# Reading a minibinder interface, change by change

Our starting design is a 67-residue, three-helix minibinder, and its target is a DUF3757 domain-containing protein from Ectothiorhodospiraceae.

Target: MNAKKCLIALALLPALLGNAHAQLSPSKHWEDAEATCKKSIEEFAPFEFIWEPGTRIFTSASIDESDSIRYSGAGIQFKTPKGDWLRIKYNCHYYPGRQIWRAEIHEYSKNLIDNLMSCQ

Starting design: MSEVEEIKKELEEYIELLKKYPKEEVSKEVIKLAKIIEKIMNADMTEEEKEEIMKILKKIKELLDKQ

The predicted pose of the binder on its target:
């Protein structure tokens, strides 16, 4: 009985010693994403930009196949050449192995062309 | 070179960037396109010249949609 209980405890020790840091946690790096990527997103703006009041910079996150975290948001608007505003979707990618951040924006070029063509 | 011909040249150069570089790197060139569009809005153009510019812009949009 005692030997079986000890064996059960030893079997649990490998599970307790399991690699807890192997699991990515988007919530752990959320504030770092906002602090690091805010300026990078702003630097895509050709003209003026505005962050929408009361909106988080990122509103969702996912884990990519490359073992990285992708933070996503749409809380910024860029001013167009016509002087109106377009909401911009963006991502910020965190690669924990190298501690690298990479920002990108989506669809602004298409939206600029559509904006020009629709409001002649 | 006229302003319209300069604009057309800049748009064709932008097309070559879209063909040459991956989508992720082209997103960094958004400032270039926005500046070209600003020039289009401020340029005096004939109707023929406007049609030529619109054709090039449609081509750019098609390339962006394909990505």
């Amino acid at each position: 009985m005692n030997a079986k209980k000890c064996l059960i405890a030893l079997a649990l020790l490998p599970a307790l010693l399991g690699n807890a840091h192997a699991q990515l946690s988007p919530s752990k790096h959320w504030e770092d994403a906002e602090a690091t990527c805010k300026k990078s997103i702003e630097e895509f703006a050709p003209f003026e930009f505005i962050w929408e009041p009361g909106t988080r910079i990122f509103t969702s996150a996912s884990i990519d196949e490359s073992d990285s975290i992708r933070y996503s948001g749409a809380g910024i608007q860029f001013k167009t050449p016509k002087g109106d505003w377009l909401r911009i979707k963006y991502n910020c990618h965190y690669y924990p192995g190298r501690q690298i951040w990479r920002a990108e924006i989506h669809e602004y070029s298409k939206n600029l062309i559509d904006n020009l063509m629709s409001c002649q | 070179m006229s302003e319209v011909e300069e604009i057309k040249k800049e748009l064709e150069e932008y097309i070559e960037l879209l063909k040459k570089y991956p989508k992720e790197e082209v997103s960094k060139e958004v400032i270039k396109l926005a500046k070209i569009i600003e020039k289009i809005m401020n340029a005096d153009m004939t109707e023929e010249e406007k049609e030529e510019i619109m054709k090039i812009l449609k081509k750019i949009k098609e390339l962006l949609d394909k990505q």

Binder helix 2 lies across the target's F44, P46, F47 and P81 and reaches the target helix spanning Y108 to M117. Binder helix 3 follows that same helix, forming salt bridges from K61 to target D114 and from D65 to target K110. From helix 1, Y14 hydrogen-bonds to target S109.

All structures and effects here are computed, not measured by experiment.

## 1. E12N

Q: What does E12N do in helix 1?

A: Predicted affinity is about the same. Neither side chain steadily touches the target, so the removed charge has no evident partner there. The starting design remains the running best.

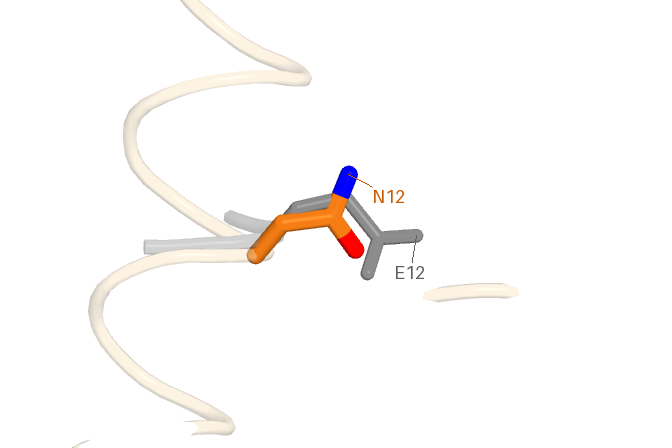
E12N, with the old side chain gray and the new orange; target residues, blue elsewhere, are too distant to draw. Each close-up shows one of several predicted models, with close polar atoms joined by dashes; a bond that most other predictions lack is treated as absent in the text.

## 2. E29Y+L33F

Q: How does helix 2 take two aromatic rings, E29Y+L33F?

A: The modelled interface improves, and both changes carry forward. F33 keeps leucine's contacts with target S109 and I113 and adds L112, while binder S27 now meets target F44 and hydrogen-bonds to the I105 backbone. Position 29 makes no steady contact either way. Fuller hydrophobic packing at 33 is plausible, but neither change is tested alone.

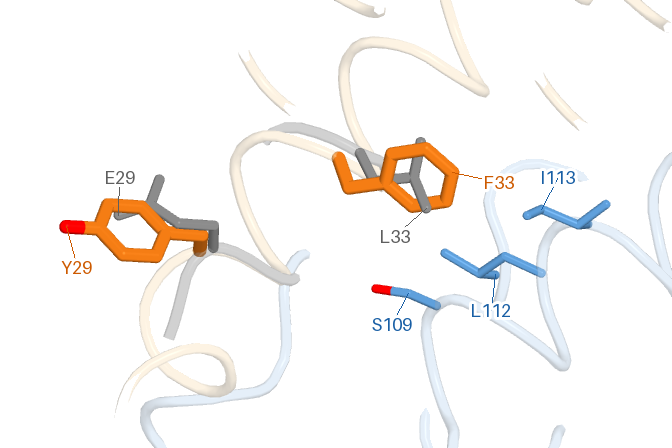
E29Y+L33F, with target S109, L112 and I113.

## 3. E24R+A34K+K61L+D65G

Q: What follows from rearranging charges with E24R+A34K+K61L+D65G?

A: The modelled interface deteriorates sharply, leaving no reliable placement. The side chains that formed salt bridges with target D114 and K110 are gone, and a long, charged lysine replaces the alanine against target P46 and F47. E24 only grazed target E104. We cannot apportion the blame.

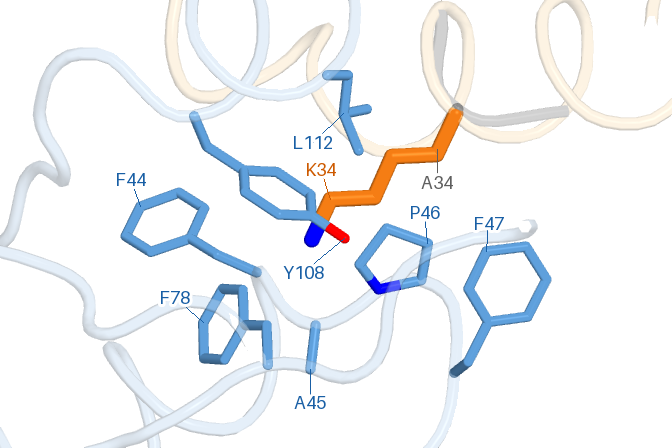
A34K laid onto the earlier pose, near target P46, F47, Y108 and L112.

## 4. S27A+I31T

Q: And two smaller side chains, S27A+I31T?

A: Predicted affinity falls steeply. Position 27 loses its hydrogen bond to the target's I105 backbone and now scarcely reaches F44. T31 keeps target P46 but trades hydrophobic contact with F44 for a backbone hydrogen bond. Together they probably leave that aromatic ring poorly covered.

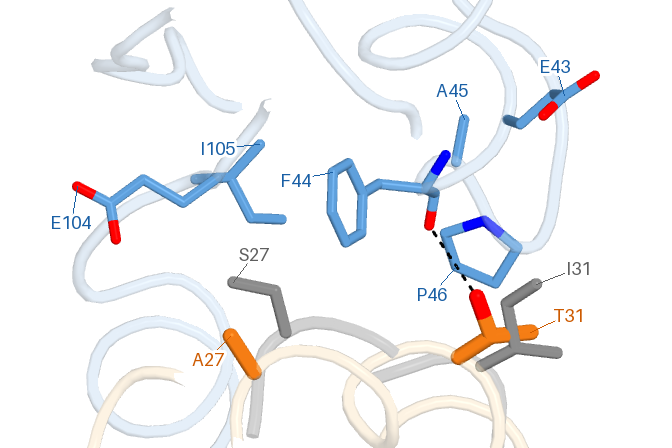
S27A+I31T, with target F44, P46 and I105.

## 5. K58S

Q: What happens with K58S in helix 3?

A: Predicted affinity holds about level. Lysine rests against target M117 and serine hardly reaches it, suggesting that this contact contributes little. The running best stays.

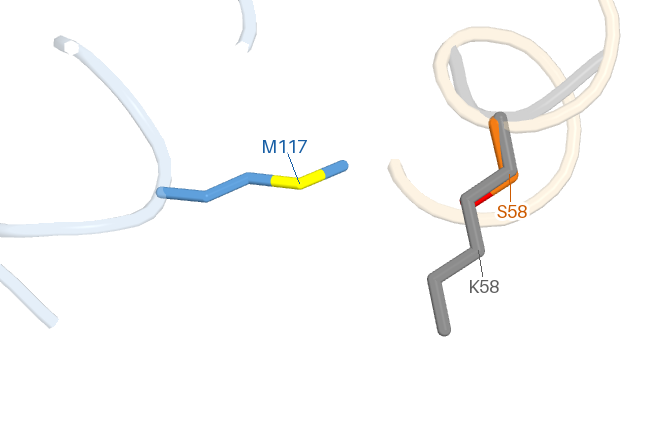
K58S beside target M117.

## 6. S27Q

Q: How does a longer polar side chain fare in S27Q?

A: It is predicted to stabilize the complex, and we keep it. Glutamine preserves the contact with target F44 and the hydrogen bond to the I105 backbone, and its extra reach adds E104, a likely source of the gain. Elsewhere, binder I40 meets target L116, while binder F33 loses target L112.

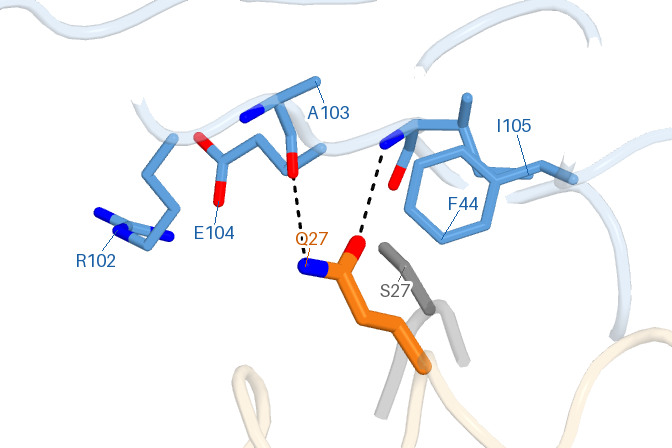
S27Q, with target F44, E104 and I105.

## 7. L18I+M41Y+E47Q+K58S

Q: What about L18I+M41Y+E47Q+K58S, spread over all three helices?

A: Predicted affinity increases, making this the running best. Y41 retains methionine's contacts with target P81, K82 and L116 and adds a hydrogen bond to the L116 backbone. Binder L57 also reaches target L116. Positions 18 and 47 make no steady contact, and K58S alone was neutral, so tyrosine is the likeliest contributor, though it is not isolated.

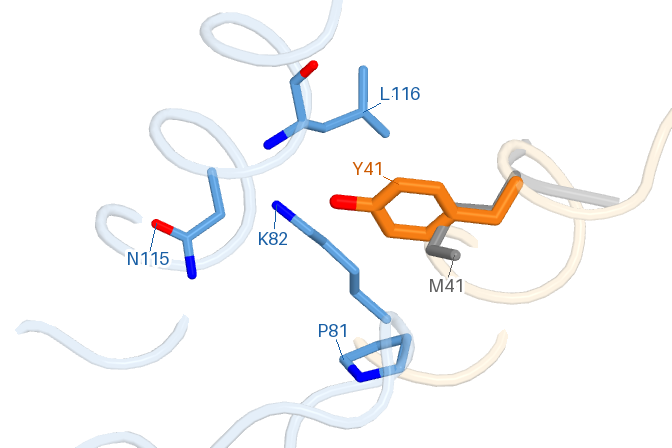
M41Y, with target P81, K82 and L116.

## 8. Q27E+I40E+Y41L+M54F

Q: Where does Q27E+I40E+Y41L+M54F take us?

A: To a large decrease in predicted affinity. E27 leaves target F44, E104 and I105 for E107 and S109. Binder positions 40, 41, 54 and 57 all lose target L116. New contacts, including hydrogen bonds to target S109, apparently cannot repay uncovering that leucine.

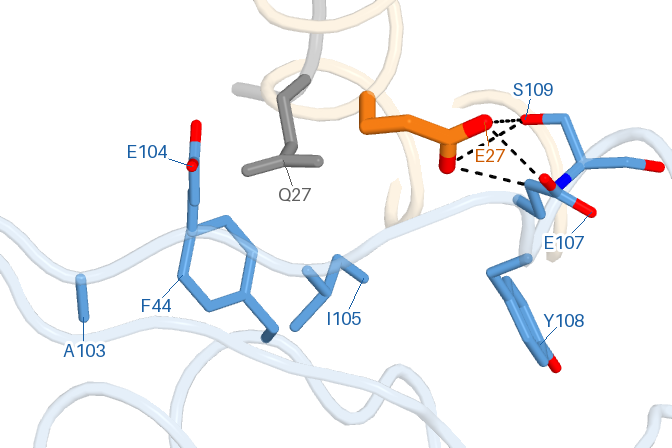
Q27E, with target F44, E104, I105, E107 and S109.

## 9. L64Y

Q: What does L64Y do near the end of helix 3?

A: This single change is predicted to destabilize the complex severely, and no dependable arrangement emerges. Leucine lay against target K110, the salt-bridge partner of binder D65. The larger ring may not fit there, though the contacts cannot confirm it.

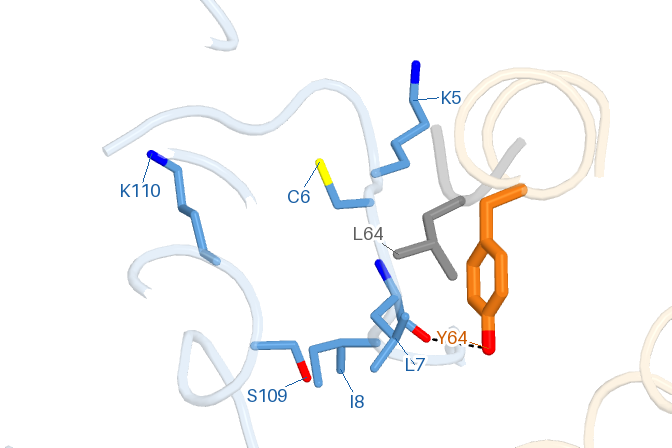
L64Y, with target S109 and K110 and the stretch from K5 to I8.

## 10. A34L+K50Q+K61N+L64Y

Q: Now consider A34L+K50Q+K61N+L64Y. What results?

A: Again the modelled interface deteriorates drastically, and the binder's position is uncertain. L64Y did that alone, so we learn little about enlarging A34 beside target P46, removing K61's salt bridge to target D114, or replacing K50, which only brushed target Q120.

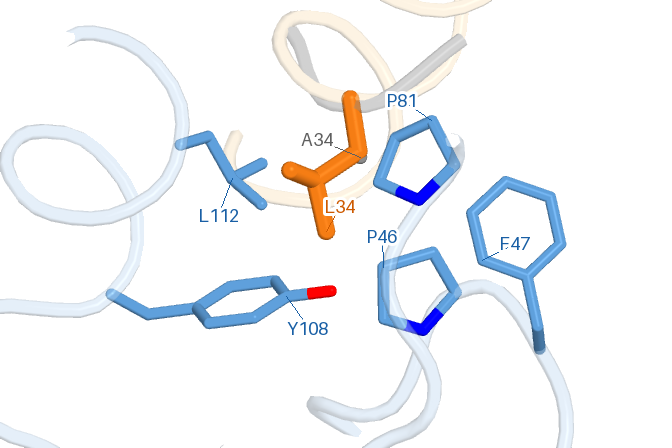
A34L laid onto the earlier pose, near target P46, F47 and L112.

## 11. F33N+I40Y+S58Q+L64P

Q: How does F33N+I40Y+S58Q+L64P fare?

A: Predicted affinity drops greatly, with no trustworthy model of the complex. Polar asparagine replaces the ring against target S109 and I113, tyrosine adds bulk beside L116, and proline may distort helix 3 near target K110. S58 barely reached target M117. Several causes are possible.

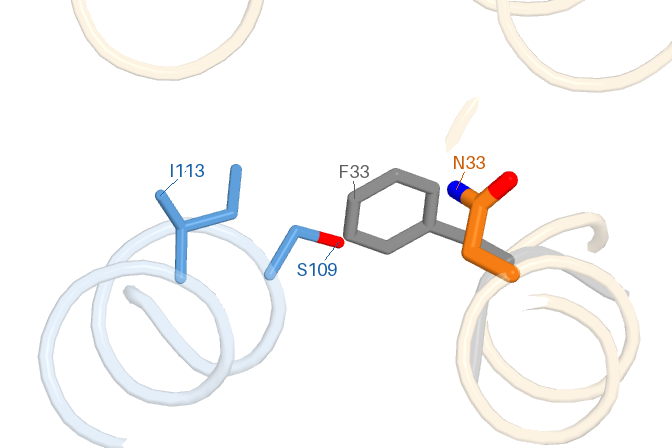
F33N, with target S109 and I113.

## 12. E24Q+A34I+Y41L+L64M

Q: What comes of E24Q+A34I+Y41L+L64M?

A: A steep fall in predicted affinity. I34 extends from target P46 to F47, Y108 and L112, yet binder Q27, V30 and I31 all lose target F44, perhaps because the added bulk props up helix 2. L41 lacks the hydrogen bond to target L116, M64 leaves target K110, and position 24 stays marginal. More contacts at one residue need not mean a better interface.

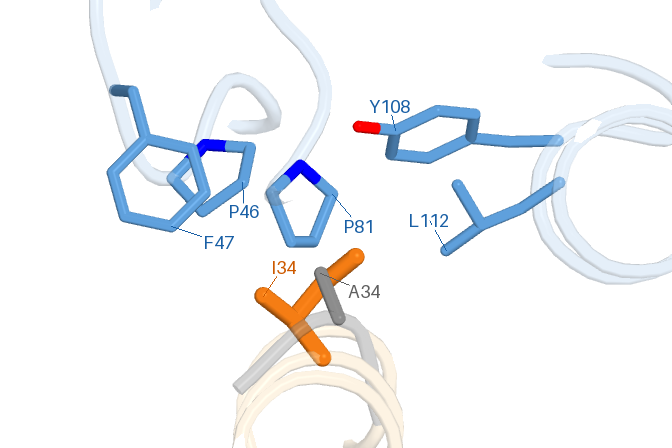
A34I, with target P46, F47, Y108 and L112.

## 13. E38D+I60M

Q: What do we expect from the chemically conservative E38D+I60M?

A: The modelled interface deteriorates greatly, and the binder shifts. Aspartate, one carbon shorter, loses glutamate's contacts with target F47 and P81, while M60 still meets target I113. Binder I31 loses target F44 and A45, and binder I37 loses target L112. Length at 38 may matter, although both changes are suspects.

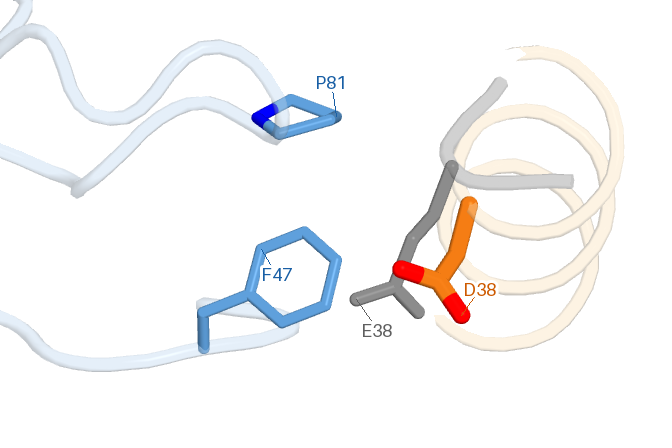
E38D, with target F47 and P81.

## 14. Y14P+A34F

Q: What is the effect of Y14P+A34F?

A: The pair is predicted to destabilize the complex strongly, leaving its geometry unresolved. Proline cannot supply tyrosine's hydrogen bond to target S109 and may kink helix 1. Phenylalanine may crowd the space against target P46.

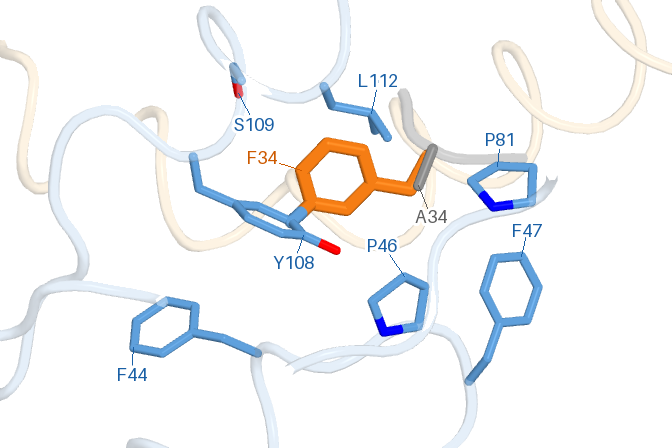
A34F, with target P46, F47, Y108 and L112.

## 15. I31L

Q: What happens when I31L swaps one isomer for another?

A: Predicted affinity decreases. Leucine keeps target P46 but loses F44 and A45, even as binder F33 regains target L112. Isoleucine's branch near the backbone, with its wholly nonpolar surface, seems to suit this patch.

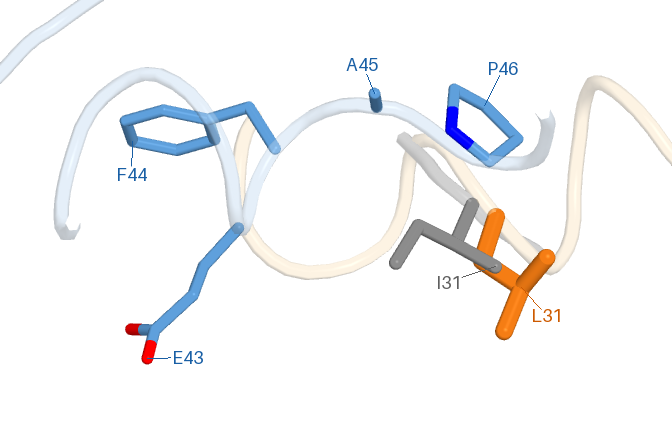
I31L, with target F44, A45 and P46.

## 16. I40A

Q: And if I40A shortens a side chain on helix 2?

A: The modelled interface deteriorates. Alanine only skims target L116, which also loses binder L57 and the hydrogen bond from Y41. Binder I37 loses target L112. Isoleucine probably supports its neighbours as well as making its own contact.

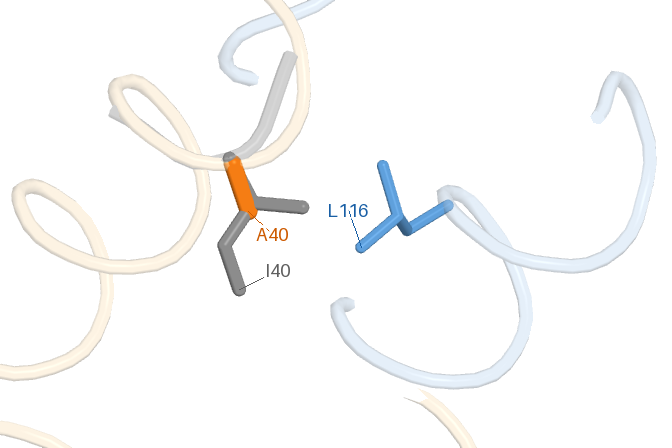
I40A beside target L116.

## 17. V30L

Q: What does one more carbon do in V30L?

A: Predicted affinity falls. Leucine keeps target F44 and Y108 and adds I105, but neighbouring binder I31 loses target F44 and A45. The larger side chain appears to gain at its neighbour's expense.

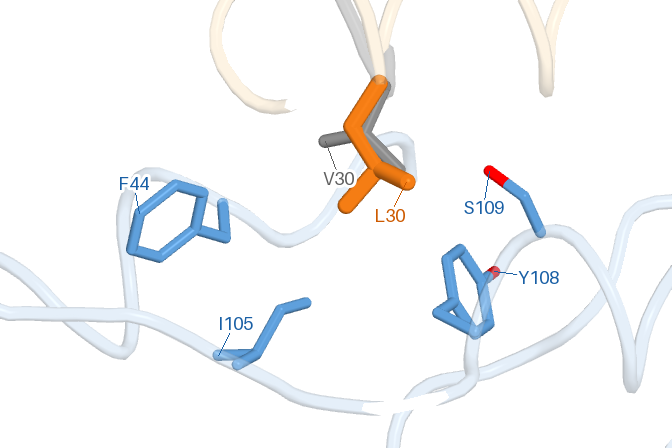
V30L, with target F44, I105 and Y108.

## 18. A34F+M54D

Q: How does the complex respond to A34F+M54D?

A: Predicted affinity decreases sharply, and no convincing placement is found. The ring may again crowd target P46, while aspartate puts a charge where methionine met the hydrophobic target residues L116 and M117. Either could be responsible.

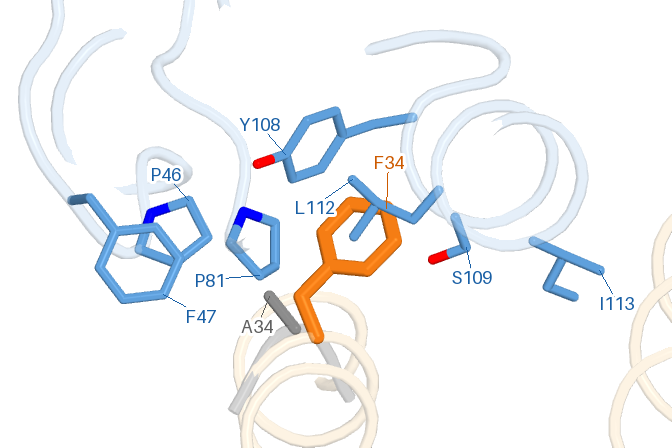
A34F laid onto the earlier pose, near target P46, F47, Y108 and L112.

## What this target wants

The best overall is design 7, carrying L18I+S27Q+E29Y+L33F+M41Y+E47Q+K58S. Its interface is confidently modelled, and its predicted affinity is far above the start.

Final design: MSEVEEIKKELEEYIELIKKYPKEEVQKYVIKFAKIIEKIYNADMTQEEKEEIMKILSKIKELLDKQ

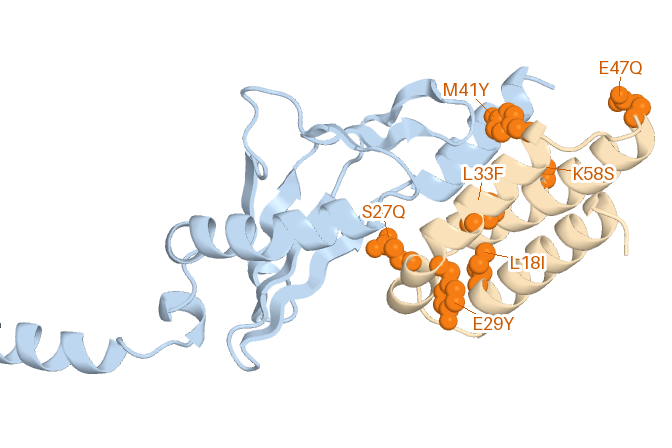
The final complex, target pale blue and binder pale orange, with side chains that differ from the start as orange spheres.

The predictions favor a closely fitted helix 2. Around target F44 and P46, they prefer a long, neutral hydrogen-bonding side chain at binder position 27 and the branched hydrophobic V30 and I31. Small A34 appears to suit the middle: every larger replacement fares far worse, though always alongside other changes. F33 covers target I113, and E38 has the length to reach target F47 and P81.

Around target L116, the favored binder offers hydrophobic I37, I40, M54 and L57, with Y41 adding a backbone hydrogen bond. It also retains L64 against target K110, the salt bridges from K61 and D65, and Y14's hydrogen bond, although those polar contacts are never tested singly. Positions 12 and 58 tolerate the changes tried.

The predictions argue against leucine at 30 or 31, alanine at 40 and tyrosine at 64, and more tentatively against helix prolines and charges facing hydrophobic patches. Above all, they favor keeping target F44 and L116 covered.